The target was a bacterial type II toxin-antitoxin system HicB family antitoxin, possibly a single domain of it.

Target sequence: MKNSSSSKYEIIIYWDNQDNIFVAEVPDLPGCSAHGKTQVAAVQNVNDAVELWLETAHKFGDEIPQPRRHQLAA

Starting nanobody (VHH), numbered sequentially along the chain: QVQLQESGGGLVQAGGSLRLSCAASGTGYFILLSGWYRQAPGKEREFVAAIFNGVKTYYADSVKGRFTISRDNAKNTVYLQMNSLKPEDTAVYYCAVHAINLWESSQYEYWGQGTQVTVSS

Modelled complex:
Amino acid sequence: MKNSSSSKYEIIIYWDNQDNIFVAEVPDLPGCSAHGKTQVAAVQNVNDAVELWLETAHKFGDEIPQPRRHQLAA
Amino acid sequence: QVQLQESGGGLVQAGGSLRLSCAASGTGYFILLSGWYRQAPGKEREFVAAIFNGVKTYYADSVKGRFTISRDNAKNTVYLQMNSLKPEDTAVYYCAVHAINLWESSQYEYWGQGTQVTVSS
Repeated sequence: MKNSSSSKYEIIIYWDNQDNIFVAEVPDLPGCSAHGKTQVAAVQNVNDAVELWLETAHKFGDEIPQPRRHQLAA
Repeated sequence: QVQLQESGGGLVQAGGSLRLSCAASGTGYFILLSGWYRQAPGKEREFVAAIFNGVKTYYADSVKGRFTISRDNAKNTVYLQMNSLKPEDTAVYYCAVHAINLWESSQYEYWGQGTQVTVSS
């Protein structure tokens, strides 16, 4: 039974010139990031990373941060 | 494919220390979660420690304060520093990783062959 809860967290994607790879980071989940050779792969991989992060946090009774509300820059 | 090479096991007296290493080789993947598990004869394999993406660490209650998991991303190697060892820590220690393909969303779990740790009283 799969939820789409992983899609509720903000994702930041950027190109890493040093490693020639896309990086996807999830600021609200400490240490949650993934890489991909394409932007699509990076997004898919970070969604998998979020899912695993949440499973691991739940398994060990760690706190699960709430997704932040998106705020437009003023 | 990811291949795991474990090292650092051996015989040590109680109160001693060992450092286990698990070097991952292969291309086209990144390692998201790395962990150490152990199995003593006649017992089920049990969780020891895990590290998520080099940042978040988790430990079994029985090893907290004595064992430290860490990761060297440049070498793709996970370490388990084991201090204040007890006879109860005697087991075959396995490393396991959860790896993700860099080109497409596919995930793989890989296990090492195991390394024996024996703690004498």

None of these binders was made or assayed, and all structures and effects on binding are predictions.

The p.Tyr58Val design was predicted to bind the target far less tightly than its parent, the starting nanobody. In the parent, CDR2 residue Tyr58 lay against target Thr56, Phe60 and Asp62, at the end of a helix and the following loop. The variant could not be placed reliably, but valine was probably too short to cover this surface.

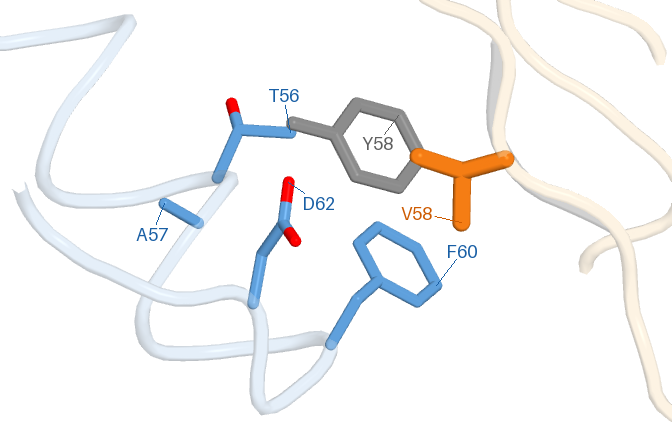
The p.Tyr58Val variant laid onto the parent's pose near target Thr56, Phe60 and Asp62, with the old side chain gray, the new one orange and target residues blue. In every panel, a dashed line is a polar contact in that particular model; the text goes by what most predictions agree on, which may be fewer bonds.

For p.Tyr58Asp, predicted affinity relative to the parent fell sharply. No dependable binding geometry emerged. Aspartate removed the aromatic ring beside target Phe60 and may also have brought a negative charge unfavorably close to target Asp62.

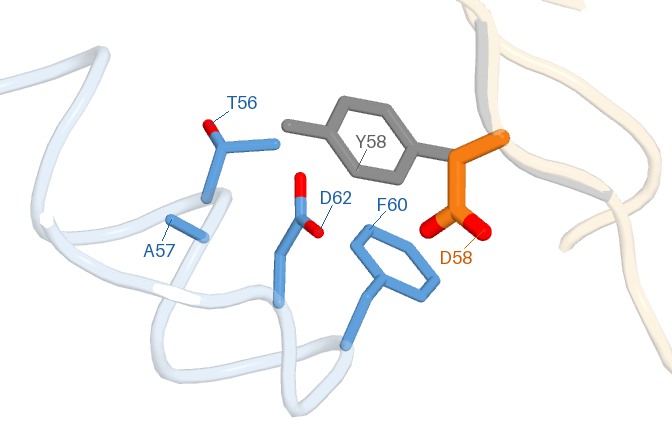
The p.Tyr58Asp variant laid onto the parent's pose near target Thr56, Phe60 and Asp62.

Checked in silico, p.Leu33Val appeared neutral for binding. Both leucine and valine at this CDR1 position touched target Leu52, suggesting that a smaller aliphatic group sufficed. Binder Ser105 also gained a hydrogen bond to target Asn45, without evident benefit, and the parent was retained.

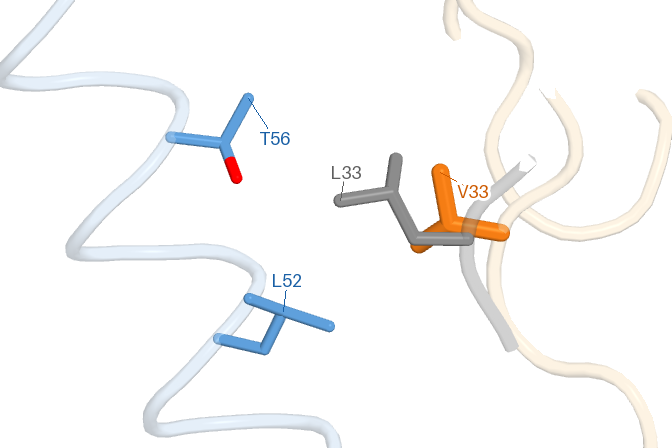
The p.Leu33Val replacement beside target Leu52 and Thr56.

Introducing p.Asn53Arg/p.Ser105Ile was predicted to weaken binding. In the parent, CDR2 residue Asn53 hydrogen-bonded to the backbone of target Gly31 and to both backbone and side chain of Ser33, while CDR3 residue Ser105 touched target Gln44. The variant's placement was uncertain. Arginine may have been too long for those close polar contacts, although its effect could not be separated from that of the isoleucine.

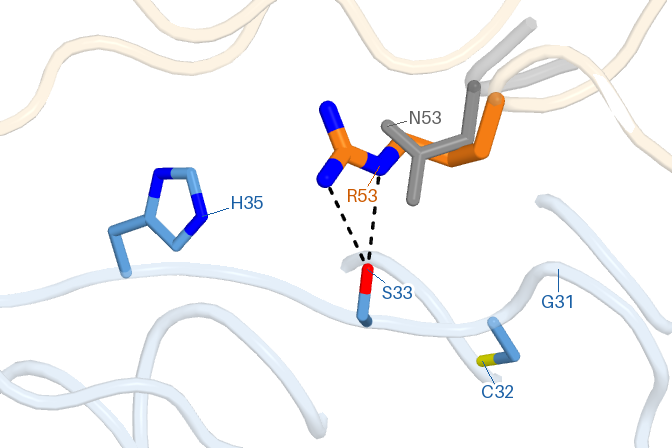
The p.Asn53Arg replacement near target Gly31, Cys32, Ser33 and His35.

Modelled binding after p.Tyr58Lys/p.Ser105Thr was greatly reduced. The model settled on no credible complex. Lysine might in principle have paired with target Asp62, but binder Lys56 already did so, and lysine lacked the tyrosine's flat surface for target Phe60. The threonine beside target Gln44 may also have contributed.

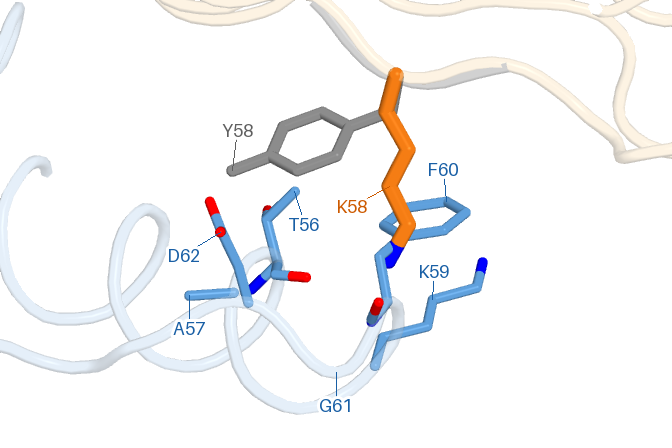
The p.Tyr58Lys replacement near target Thr56, Phe60 and Asp62, with the variant laid onto the parent's pose.

The p.Val55Ala/p.Tyr58His design was predicted to bind less tightly than the parent. Both replacements shortened CDR2 side chains, Val55 having rested against target Gly31 and Tyr58 against target Thr56, Phe60 and Asp62. New contacts could not be assigned with confidence. Histidine kept a ring, though a smaller and more polar one, and the loss could not be attributed to either replacement alone. The starting nanobody remained the parent.

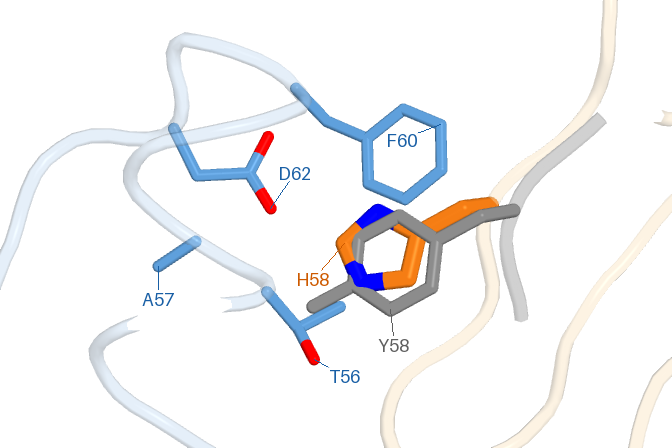
The p.Tyr58His replacement near target Thr56, Ala57, Phe60 and Asp62.

For p.Phe52Trp/p.Ser105Asn, predicted affinity rose. In CDR2, Phe52 had sat between target loop residue Gly31 and helical Ala49, Leu52 and Trp53; tryptophan kept these contacts except that with Ala49. In CDR3, Asn105 exchanged the serine's contact with target Gln44 for packing and a hydrogen bond with target Asn45, while binder Leu102 lost its backbone hydrogen bond to target Lys37. The larger ring, the new amide pairing or both could have accounted for the gain. This design became the parent.

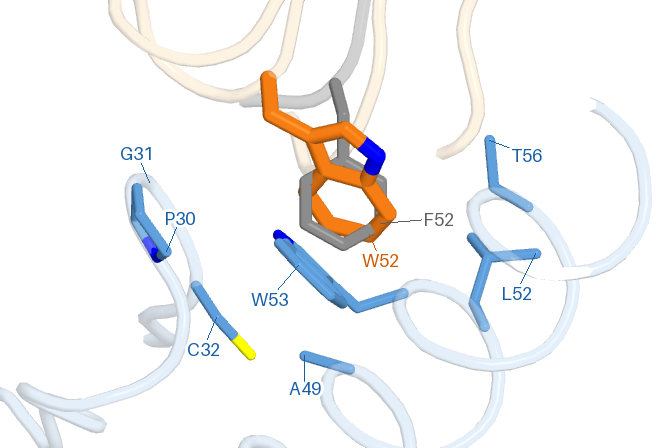
The p.Phe52Trp replacement among target Gly31, Ala49, Leu52 and Trp53.

Evaluated computationally, p.Phe30Ser/p.Trp52Ser appeared to be a severe setback for binding. In the parent, CDR1 residue Phe30 covered target strand residues Ser33, Ala34 and His35, and Trp52 met target Gly31, Leu52 and Trp53. The variant had no well-defined position on the target. Exchanging both rings for small polar groups presumably removed much of the buried nonpolar surface, though the share of each was unknown.

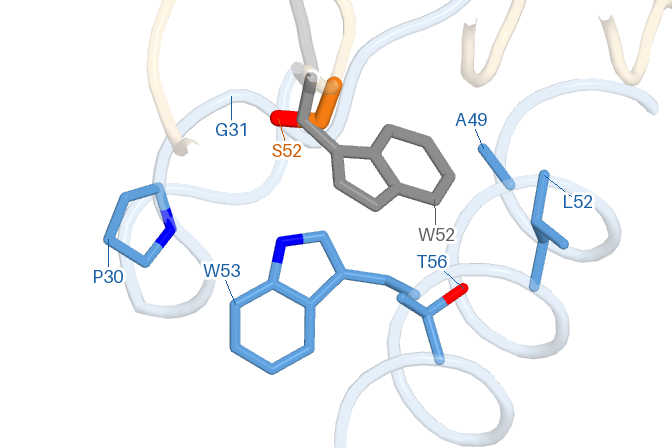
The p.Trp52Ser replacement near target Gly31, Ala49, Leu52 and Trp53.

Introducing p.Trp103Asp was predicted to improve binding. In CDR3, Trp103 had leaned against target loop residue Lys37, whereas aspartate formed a salt bridge with it. The neighboring binder Leu102 lost contact with target Ile21, yet the charge pair apparently suited this lysine better than a bulky ring did. The replacement was carried forward into the new parent.

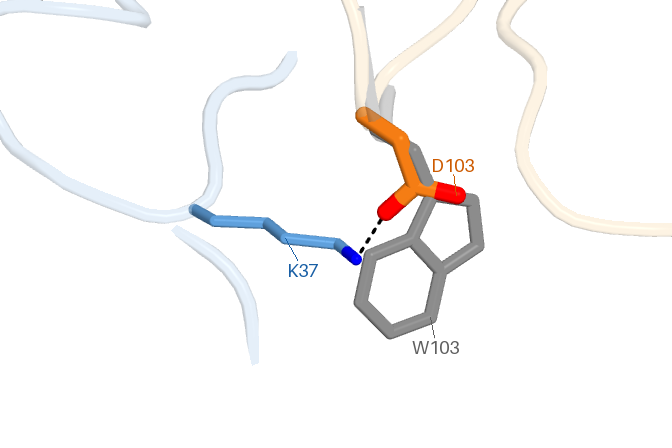
The p.Trp103Asp replacement beside target Lys37.

Computed binding after p.Leu32Pro was much reduced. CDR1 residue Leu32 had nestled against target Ala49 and Leu52, but proline only grazed Leu52. Binder Leu33 gained contact with target Leu52, and Ile100 with target Asp48 and Ala49, while binder Asn53, Val55 and Asn105 lost packing against target Gly31, Pro30 and Asn45, respectively. Proline probably both left the hydrophobic patch underfilled and constrained the CDR1 backbone.

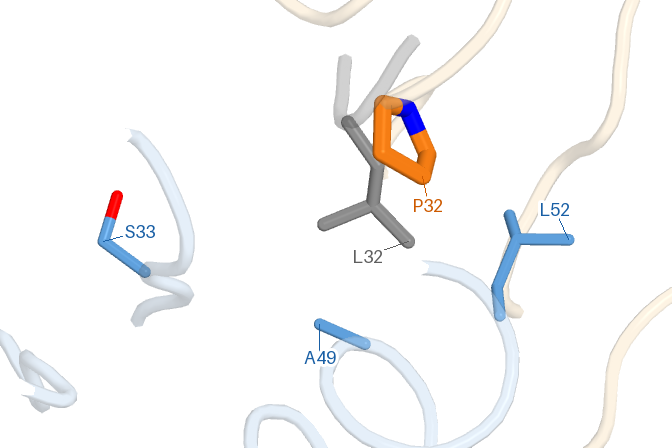
The p.Leu32Pro replacement near target Ser33, Ala49 and Leu52.

The p.Phe30Arg/p.Asn53Gln design was predicted to bind much less tightly than the parent. Binder Phe30 had lain along target Ser33 to His35, and binder Asn53 had touched target Gly31 and hydrogen-bonded to Ser33. No trustworthy arrangement was obtained for the variant. Arginine put a flexible charged group in place of the ring, and glutamine extended the amide by one carbon; either might have disturbed the fit to this strand.

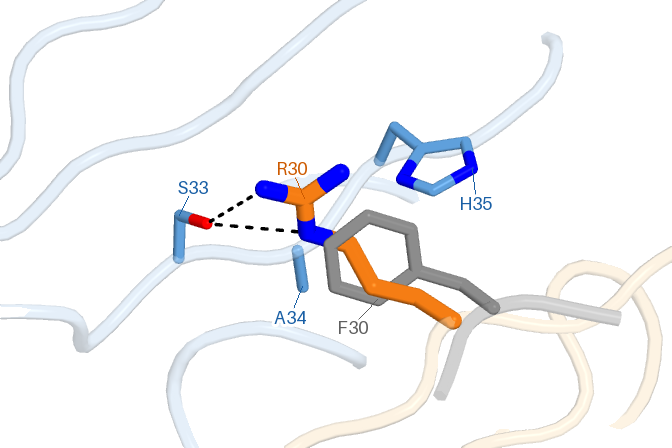
The p.Phe30Arg replacement near target Ser33, Ala34 and His35.

For p.Tyr58Ile, predicted affinity stayed about level. In this parent, Tyr58 contacted target Thr56, Phe60 and Asp62 and hydrogen-bonded to Asp62. Isoleucine kept only the Phe60 contact, while binder Lys56 gained packing against target Pro30 and Trp53. Neither the ring nor its hydroxyl therefore seemed essential here, provided that a sufficiently large nonpolar group reached Phe60. The contrast with valine might have reflected isoleucine's extra carbon or the replacements acquired in between. Tyr58 was retained.

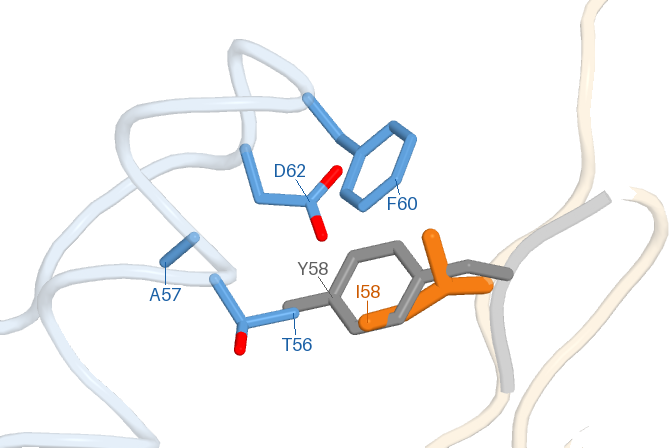
The p.Tyr58Ile replacement near target Thr56, Phe60 and Asp62.

Checked in silico, p.Phe30Leu appeared to impair binding. Phenylalanine had spanned target Ser33, Ala34 and His35, whereas leucine reached only Ala34. Binder Asn53 lost its Gly31 contact and Ser33 hydrogen bond on the target, and binder Asn105 its packing against target Asn45. New contacts from binder Leu33 to target Thr56, and from Ile100 to target Asp48 and Ala49, did not compensate. This single replacement suggested that the strand favored a broad ring over hydrophobicity alone.

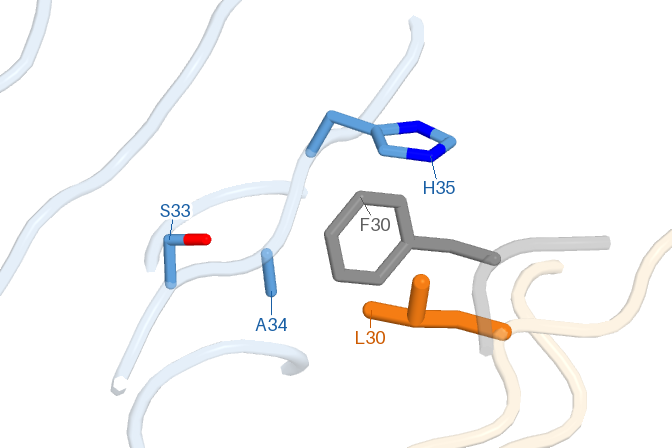
The p.Phe30Leu replacement near target Ser33, Ala34 and His35.

Introducing p.Leu32Lys/p.Asn53Ser was predicted to weaken binding greatly. The variant's orientation on the target remained unresolved. Lysine placed a charge where binder Leu32 had met nonpolar target Ala49 and Leu52, and serine may have been too short to reproduce the contacts of binder Asn53 with target Gly31 and Ser33. The two effects could not be distinguished.

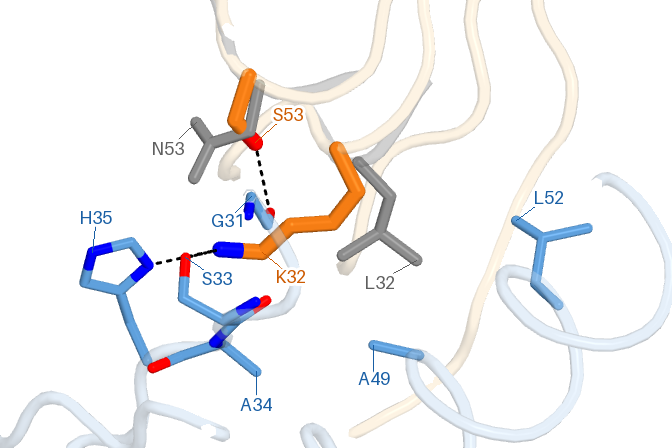
The p.Leu32Lys/p.Asn53Ser replacements near target Gly31, Ser33, Ala49 and Leu52.

Modelled binding after p.Gln107Leu was improved. Both glutamine and leucine at this CDR3 position made only marginal contact with target Asp48 and Leu52, and binder Asn53 lost its packing against target Gly31. The contacts thus did not explain the gain, although a nonpolar group may have been better suited to the vicinity of target Leu52. This design became the parent.

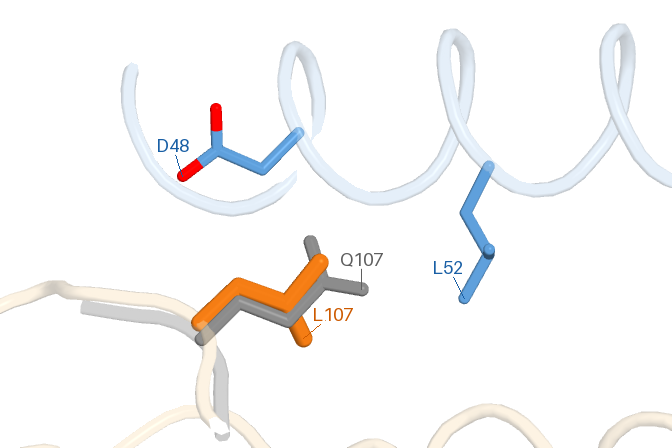
The p.Gln107Leu replacement near target Asp48 and Leu52.

The p.Tyr29Phe design was predicted to bind about as tightly as the parent. Neither side chain at this CDR1 position made persistent contact with the target, so removing the hydroxyl presumably changed little at the interface. The replacement was not kept.

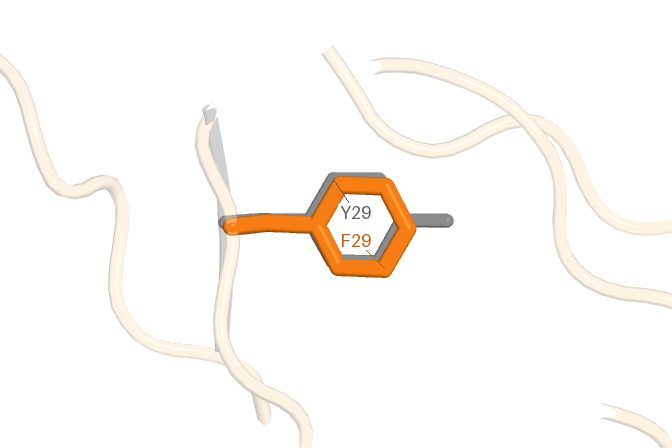
The p.Tyr29Phe replacement, with no target residue close enough to be drawn.

The best design overall was p.Phe52Trp/p.Trp103Asp/p.Ser105Asn/p.Gln107Leu. It was predicted to bind far better than the starting nanobody, although its interface was modelled with only moderate confidence.

Final sequence: QVQLQESGGGLVQAGGSLRLSCAASGTGYFILLSGWYRQAPGKEREFVAAIWNGVKTYYADSVKGRFTISRDNAKNTVYLQMNSLKPEDTAVYYCAVHAINLDENSLYEYWGQGTQVTVSS

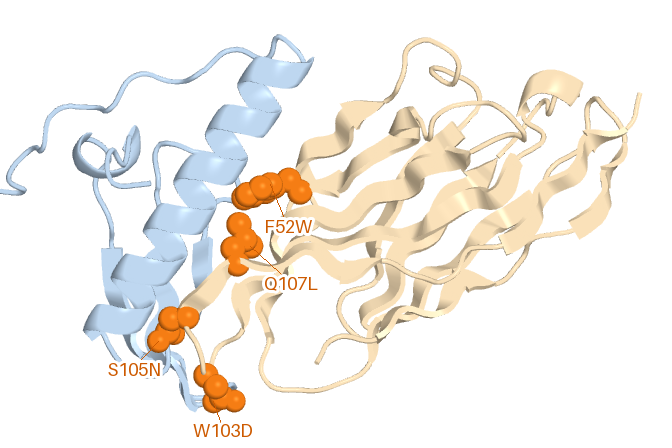
The whole final complex, with the target pale blue, the binder pale orange and side chains differing from the start shown as orange spheres.

Taken together, the predictions favored nonpolar coverage of the target helix from Ala49 to Phe60. In the final model, binder Leu32, Leu33, Trp52 and His98 converged on target Leu52, with Trp52 also reaching Ala49 and Trp53 and hydrogen-bonding to the Gly31 backbone. Position 32 favored leucine, position 33 tolerated valine, and position 52 appeared suited to a large aromatic residue. Target Phe60 was met by framework Phe47 and by position 58, where tyrosine or, in a later parent, isoleucine served. Along the target strand from Ser33 to His35, the predictions favored phenylalanine at binder position 30. Asn53 supplied hydrogen bonds nearby, and every design that replaced it fared worse, though always with a second replacement present.

Around this core, the predictions favored complementary polar groups: Asp103 opposite target Lys37, the unvaried Lys56 opposite target Asp62, and Asn105 opposite target Asn45, whose benefit was not separated from that of Trp52. Leucine was preferred to glutamine at position 107 for reasons that remained unclear. The models argued against proline at position 32, loss of the ring at position 30, and short or acidic side chains at position 58. On the weaker evidence of paired replacements, they also disfavored basic residues at positions 30, 32 and 58 and a small polar residue at position 52.